Student: The target is a Crp/Fnr family transcriptional regulator from Pseudomonadota.

Target sequence: MAHEENKAFLRRVPLLSSLNEQQLETLAAGSTRRNFPKGRTIVSEGEPSQSLYILLSGRAKVQRSDSEGKEVILAVLGSGDFFGEMSLIDEAPRSASVITLESCDFMSINKDAFRAMLLQSAEMCMAVMRGMVRRLREADRKIETLALLDVYGRVARVLLDFSEVVNGERIVKNKLPRQEIAKMIGASREMVSRVMKGLEIDGYIVPMPEGRLMLREKISAYIS

Starting binder: SEAERRARRLRREIKRLYRKFVKFLGDDFDFSDSPSSSGSAMLRLFEEFMKALQLREDFIAENQ

This is the structural model for those sequences.
């Protein structure tokens, strides 16, 4: 009974859509459906686990503590996302906690059953790897954003250092090529260009004739 | 910057890993008959992807 219900749920998971009936039977035998209300921990950071999880419905956050004990949200998971996969390969403790943000249905899948399916289905392997590539790309976009915000502060400091107050306005009188700013702060020219354009669009700097820049007072928020 | 250099390095790694994965699946491996040897290579490649994600999560946690 629960076995047949588990198989029905597994059939609806896109990751598993390539499995034939016998493969689904095998996987279902090693699976348990669970429902957790909002605020429950599905996987605890540092805890060993023998299961992979697939979120069927609801949303959950992936978080861990930084070196100062501050909680950091690494990702938000939704329907069709899988997690817990890291401990399946190297048997290391979980690197992060997964906590429900609302009522969630999920499937807990036994490690050995999952590994057996990977060894039997090239289509499932490809689907899993595509999911992993998607997650890597999402993480890289967040990393790029974090690096960009850091560059904002460093560009703002350079501009302020080269500025002077003239008739109540803070002005950078000397033309500062993007390449020179990049050298000063150790960033790429492309990144400096993106940051300079963002500061201009958001009204922190105003271009003036002959390459000069007027700095609005709010630019100080990036360095304090 | 250190953060920017790490970010660029991590982006190149994804491209390399994806090429390894596509090449692995393009080889004439028979997943249906001999899972032990083909499966070991697949699991090692999966491990590489998992470690790559771990490194990215570490970076995010340290730089928020």
């Amino acid at each position: 009974m629960a076995h047949e219900e588990n198989k029905a749920f597994l059939r609806r998971v896109p990751l598993l859509s390539s499995l034939n009936e016998q493969q689904l039977e095998t996987l279902a035998a090693g699976s348990t459906r669970r429902n957790f209300p909002k605020g429950r921990t599905i996987v605890s950071e540092g805890e060993p686990s023998q299961s992979l999880y697939i979120l069927l419905s609801g949303r959950a956050k992936v978080q861990r503590s930084d070196s100062e004990g501050k909680e950091v949200i690494l990702a938000v998971l939704g329907s069709g996302d899988f997690f817990g996969e890291m401990s399946l390969i190297d048997e290391a403790p979980r690197s992060a906690s997964v906590i429900t943000l609302e009522s969630c249905d999920f499937m807990s899948i036994n490690k050995d059953a999952f590994r057996a399916m990977l060894l039997q289905s090239a289509e499932m392997c490809m689907a899993v790897m595509r999911g992993m590539v998607r997650r890597l790309r999402e993480a890289d976009r967040k990393i790029e954003t974090l690096a960009l915000l850091d560059v904002y502060g460093r560009v703002a400091r350079v501009l302020l250092d080269f500025s002077e107050v003239v008739n109540g306005e803070r002005i950078v009188k000397n033309k500062l090529p993007r390449q020179e700013i990049a050298k000063m702060i150790g960033a790429s020219r492309e990144m400096v260009s993106r940051v300079m354009k963002g500061l201009e669009i958001d009204g922190y700097i105003v271009p003036m004739p002959e390459g000069r820049l007027m700095l609005r007072e709010k630019i100080s928020a990036y360095i304090s | 910057s250190e953060a920017e250099r790490r970010a660029r390095r991590l982006r190149r790694e994804i491209k390399r890993l994806y090429r390894k994965f596509v090449k692995f699946l393009g080889d004439d491996f028979d997943f249906s008959d001999s899972p032990s040897s083909s499966g070991s290579a697949m699991l090692r490649l999966f491990e590489e992807f998992m470690k790559a994600l771990q490194l990215r999560e570490d970076f995010i946690a340290e730089n928020q």

All structures and binding outcomes here are computer predictions, not measurements.

What does E57H+A61D do in the first trial?

Tutor: It scores below the starting design. Both substitutions lie in the binder's second helix, but neither version has a reliable placement on the target, so contacts cannot explain the drop.

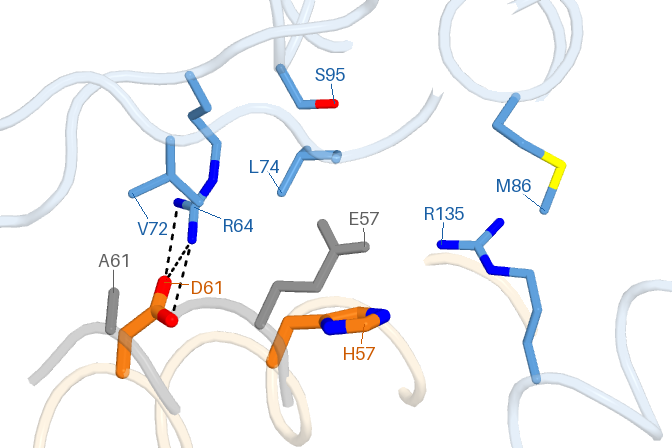
E57H+A61D near target R64, L74 and R135, with old side chains gray, new ones orange and target residues blue. The close-ups each come from a single predicted structure, whose polar contacts are dashed; the text counts only contacts that most of the models share.

Student: And F31L+F46Y+L53I+E62M?

Tutor: This comes out behind in the prediction. The substitutions touch a binder loop and the second helix, and the binding arrangement remains uncertain. We keep the starting design.

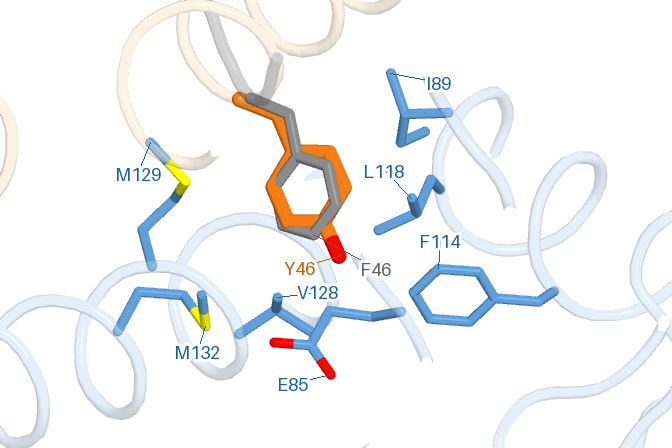
F46Y with target I89, L118, V128, M129 and M132.

Student: What about A3K+F46M?

Tutor: It scores above the start and becomes the best design so far. A credible pose appears, with binder K3, in the first helix, against target D150, and binder M46 among target L118, C125, V128, M129 and M132. Flexible methionine may fit this hydrophobic patch better than a rigid ring, while lysine suits an acidic neighbor. Either could be responsible.

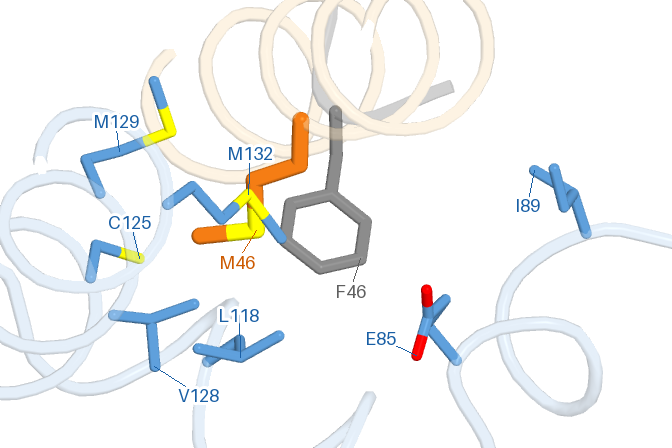
F46M with target L118, C125, V128, M129 and M132.

Student: Building on that, R11Q+F21M?

Tutor: The pair is expected to hurt binding, so we drop it. In the first helix, binder R11 forms salt bridges with target D140 and E144, which neutral glutamine only grazes. Binder F21 covers target M126, M129, R130 and V133, whereas methionine keeps just M129 and V133. Lost charge pairing and reduced packing are both plausible costs.

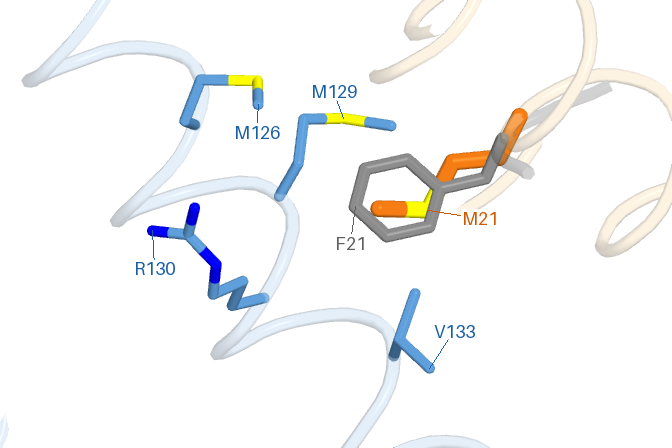
F21M with target M126, M129, R130 and V133.

Student: How does Y18F+S36R+M46Q fare?

Tutor: It scores far below the best design so far, with no dependable pose. Binder Y18 had rested on target V133 and R137, while loop residue S36 had no lasting contact. I suspect M46Q, which puts a polar amide into the hydrophobic patch, but it is not isolated.

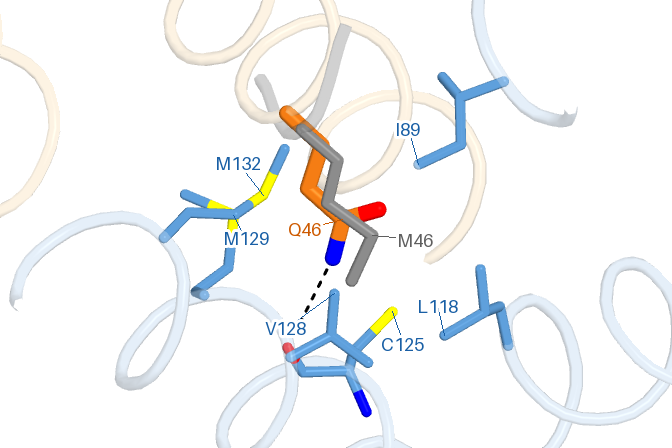
M46Q with target L118, C125, V128, M129 and M132.

Student: And K51H+D58G?

Tutor: Far behind in the prediction, and the pose becomes uncertain. Binder K51 has no persistent partner, but D58 pairs with target R64. Glycine removes that salt bridge and may also loosen the second helix.

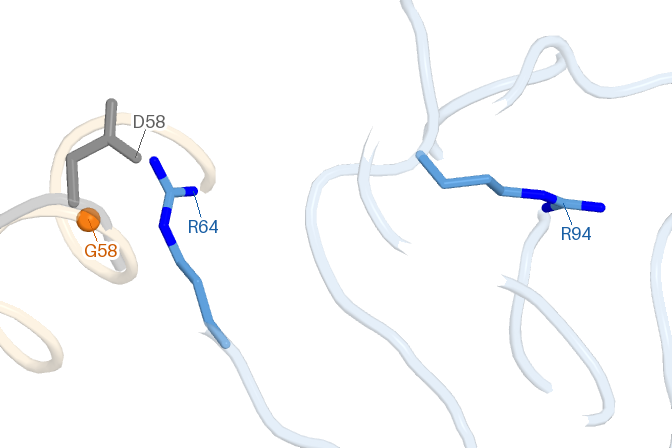
D58G with target R64 and R94.

Student: What happens with Q54R+Q64S?

Tutor: This is expected to help, and it becomes the best design so far. Binder Q54 had no stable contact; arginine lies against target M86 and forms a salt bridge with D90, a plausible gain. At the binder's C-terminus, serine stays against target V72 and trades glutamine's hydrogen bond to K142 for a backbone hydrogen bond with K70. Elsewhere, binder R11 loses target D140.

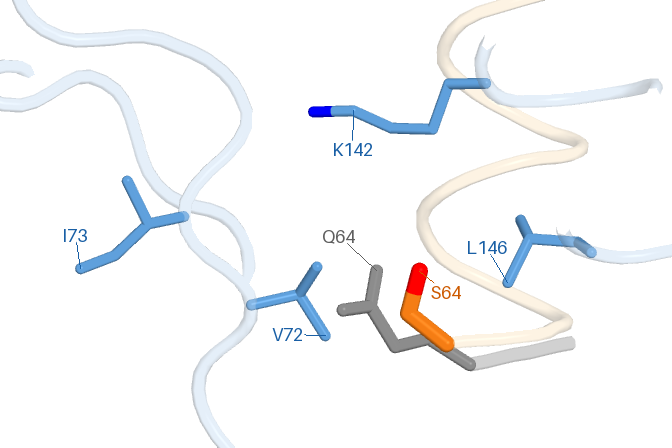
Q64S with target V72, K142 and L146.

Student: Next, S1K+Y18W+L53F+I60V?

Tutor: That scores far below the best design so far and has no trustworthy pose. Binder S1 had hydrogen-bonded to target R154 and G186, and I60 had nestled among target L74, A139, K142, I143 and L146. Lysine might repel R154, valine might underfill its site, and larger rings at binder positions 18 and 53 might crowd the interface.

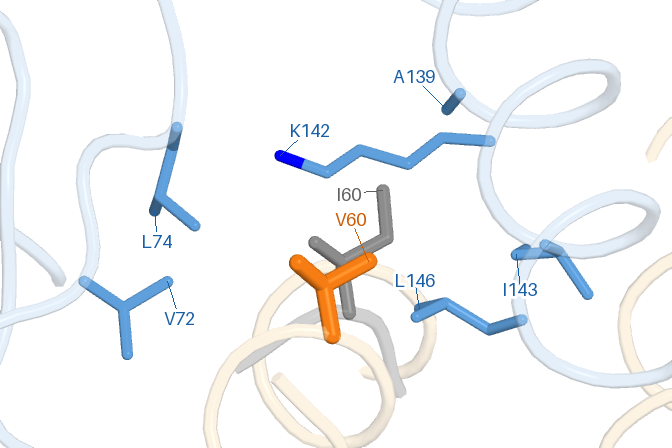
I60V with target L74, A139, K142, I143 and L146.

Student: What about F49Y+R56Q?

Tutor: The prediction puts it behind. In the second helix, tyrosine keeps phenylalanine's contacts with target M129, V133 and L136 and adds M132. Glutamine keeps arginine's with target L136 and I143 and adds A139. However, binder M50 loses target E85 and L88. A hydroxyl may be unwelcome on this greasy surface, though the contacts give no clear answer.

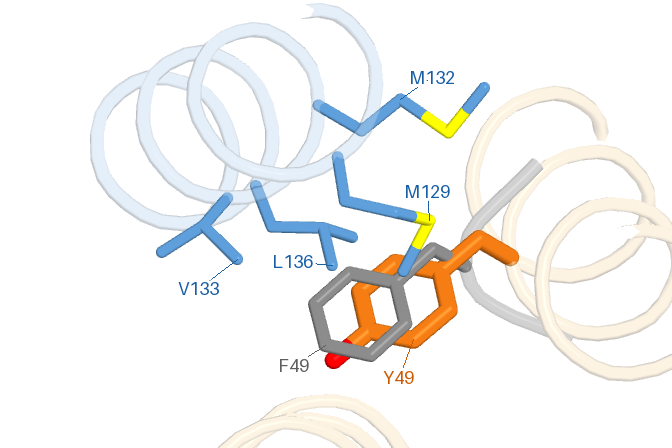
F49Y with target M129, M132, V133 and L136.

Student: And A7I+L53E+S64D?

Tutor: It is expected to hurt badly, leaving no convincing pose. Binder A7 only brushes target I143 and A147, while L53 sits against target M86, R135 and L136. Burying a glutamate there could be costly, though added bulk at binder position 7 or the terminal aspartate may contribute.

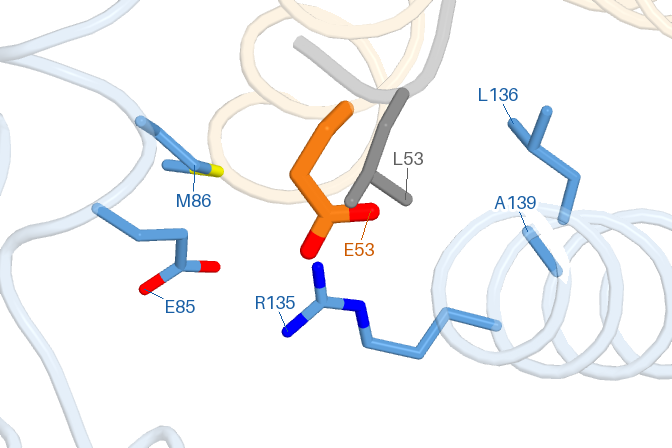
L53E with target E85, M86, R135 and L136.

Student: How about R8N+M46V+R54D+S64D?

Tutor: This scores far below the best design so far, again without a reliable pose. Binder R8 scarcely meets target S188, so other substitutions look likelier causes. Valine lacks methionine's reach into the hydrophobic patch, and aspartate at binder position 54 would face target D90 with a like charge.

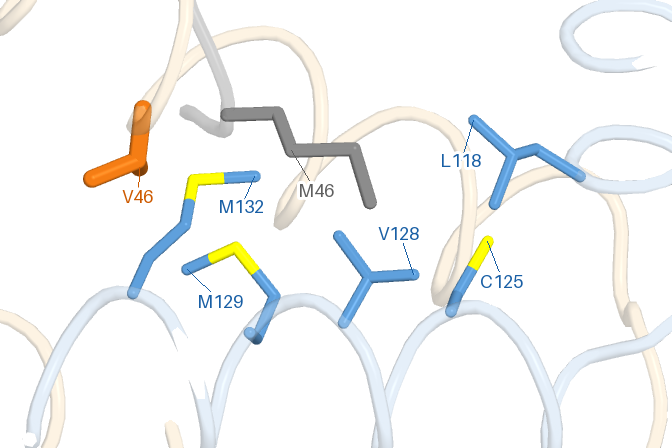
M46V laid onto the earlier design's pose, with target L118, C125, V128, M129 and M132.

Student: What does Y18V+P35D do?

Tutor: It comes out about level in the prediction and is not kept. Binder Y18 leans on target R137, whereas valine only skims V133 and R137. Binder loop position 35 holds no contact either way. The ring at position 18 appears dispensable.

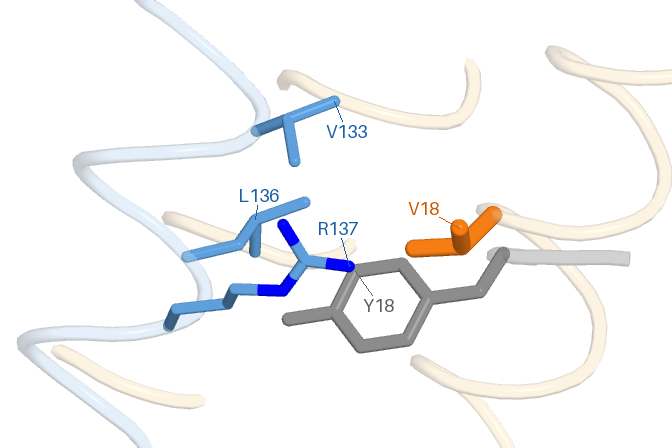
Y18V with target V133, L136 and R137.

Student: And E4K+F21Q+L25D?

Tutor: It falls far behind in the prediction. Binder E4 packs against target A187 and M191 and hydrogen-bonds to S188, including its backbone. Lysine cannot accept those bonds and touches only target G186. Glutamine at binder position 21 keeps target V133 but loses M129, and aspartate at loop position 25 lets go of target M126. Any of these losses could matter.

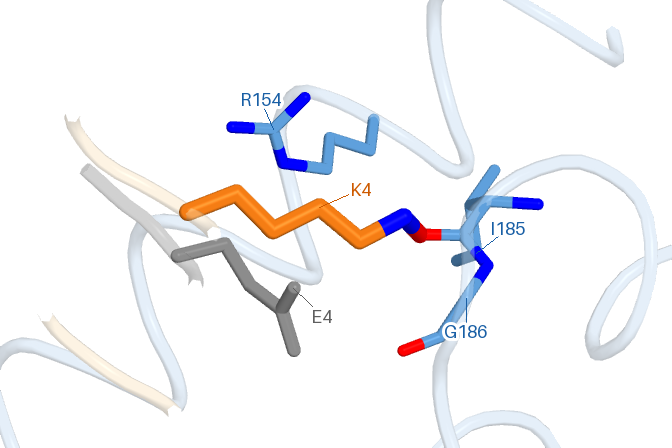
E4K, with the old binder laid onto the new pose, beside target R154, I185 and G186.

Student: What about M42I+L53Q+E57Q+A61V?

Tutor: It scores above the best design so far and replaces it. All sit in the second helix. Binder I42 adds target M129 to the existing C125 contact, and V61 adds target D66 to R64. Binder Q53 retains target M86 and L136 but leaves R135. Binder Q57 stays on target L74, exchanging a salt bridge with R135 for a hydrogen bond to S95. Broader packing and neutral polar groups may suit this stretch.

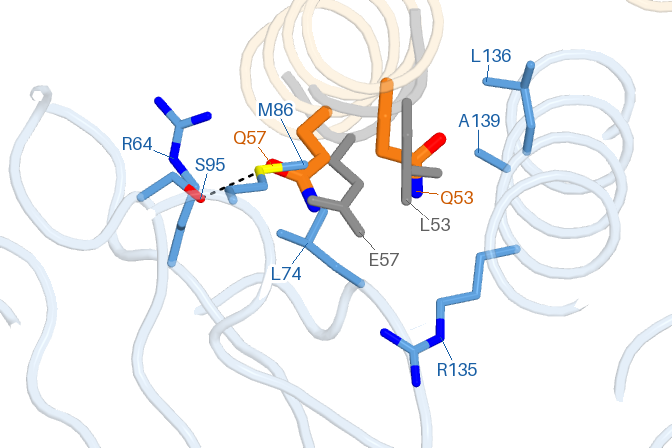
L53Q+E57Q with target L74, M86, S95, R135 and L136.

Student: Then S40I+Q53L?

Tutor: That is expected to hurt, so binder Q53 stays. Leucine regains target R135 alongside M86 and L136, while binder position 40 makes no sustained contact as either residue. Glutamine may better suit a partly polar site, or an exposed isoleucine may be the cost; the contacts don't settle it.

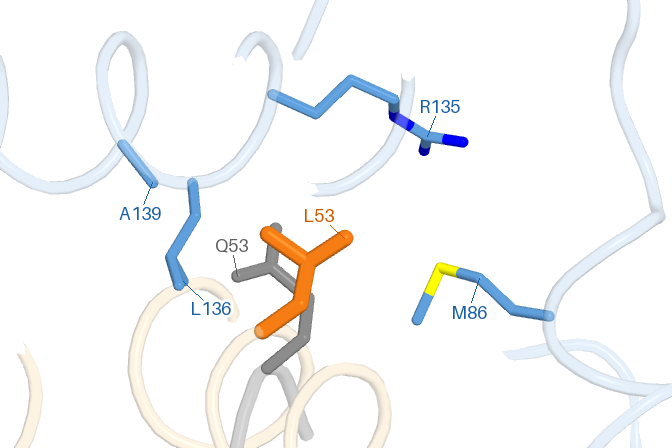
Q53L with target M86, R135 and L136.

Student: And Y18I+L25D+M50T?

Tutor: It comes out ahead in the prediction and is kept. Binder I18 preserves tyrosine's contacts with target V133 and R137. Binder D25 touches target M126 as leucine did, so L25D is tolerable in this company. In the second helix, the smaller T50 gives up target E85, I89 and M132, keeps M86 and gains D90. Binder R54 adds a hydrogen bond to the backbone of target P93, and F21 reaches target R130. The helices may settle better, though no substitution can be credited alone.

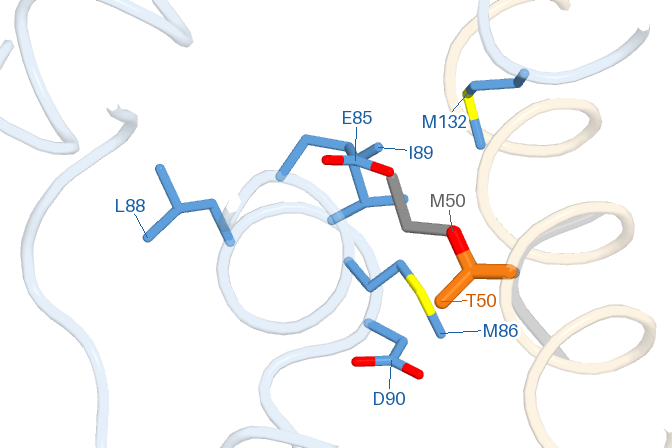
M50T with target E85, M86, I89, D90 and M132.

Student: Which design is best overall?

Tutor: That one, which scores far above the start and has a confidently predicted interface. It carries A3K+Y18I+L25D+M42I+M46M's neighbor-free contacts aside, the substitutions from every trial we kept.

Final binder: SEKERRARRLRREIKRLIRKFVKFDGDDFDFSDSPSSSGSAILRLMEEFTKAQRLRQDFIVENS

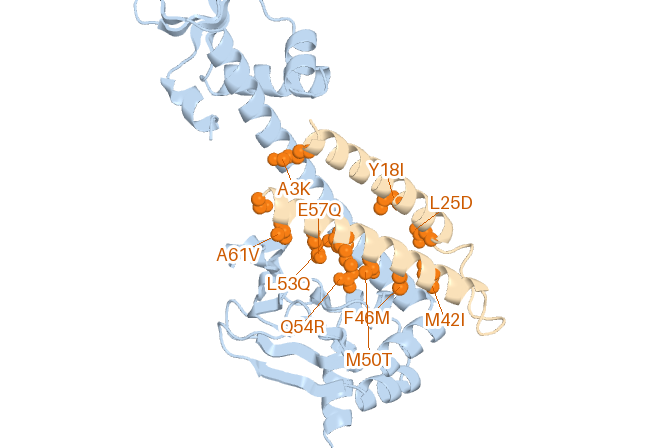
The final complex, with the target pale blue, the binder pale orange and side chains that differ from the start as orange spheres.

Student: What does this target want from a binder?

Tutor: The predictions favor hydrophobic side chains along the target helix bearing C125, M129, M132, V133 and L136. On the binder, that means flexible methionine at 46, phenylalanine at 21 and 49, and isoleucine at 18 and 42. Farther along, binder I60 fills the site around target L74, I143 and L146.

Around that core they favor matched polar partners: binder K3 with target D150, E4 with S188, R11 with E144, R54 with D90, Q57 with S95 and D58 with R64. Neutral glutamine at binder position 53 and small threonine at 50 also fit.

They disfavor designs with polar or short residues at binder position 46, a lost ring at 21, reversed charge at 4 or 54, glutamate at 53 or glycine at 58. Since substitutions always come in groups, each preference remains an inference.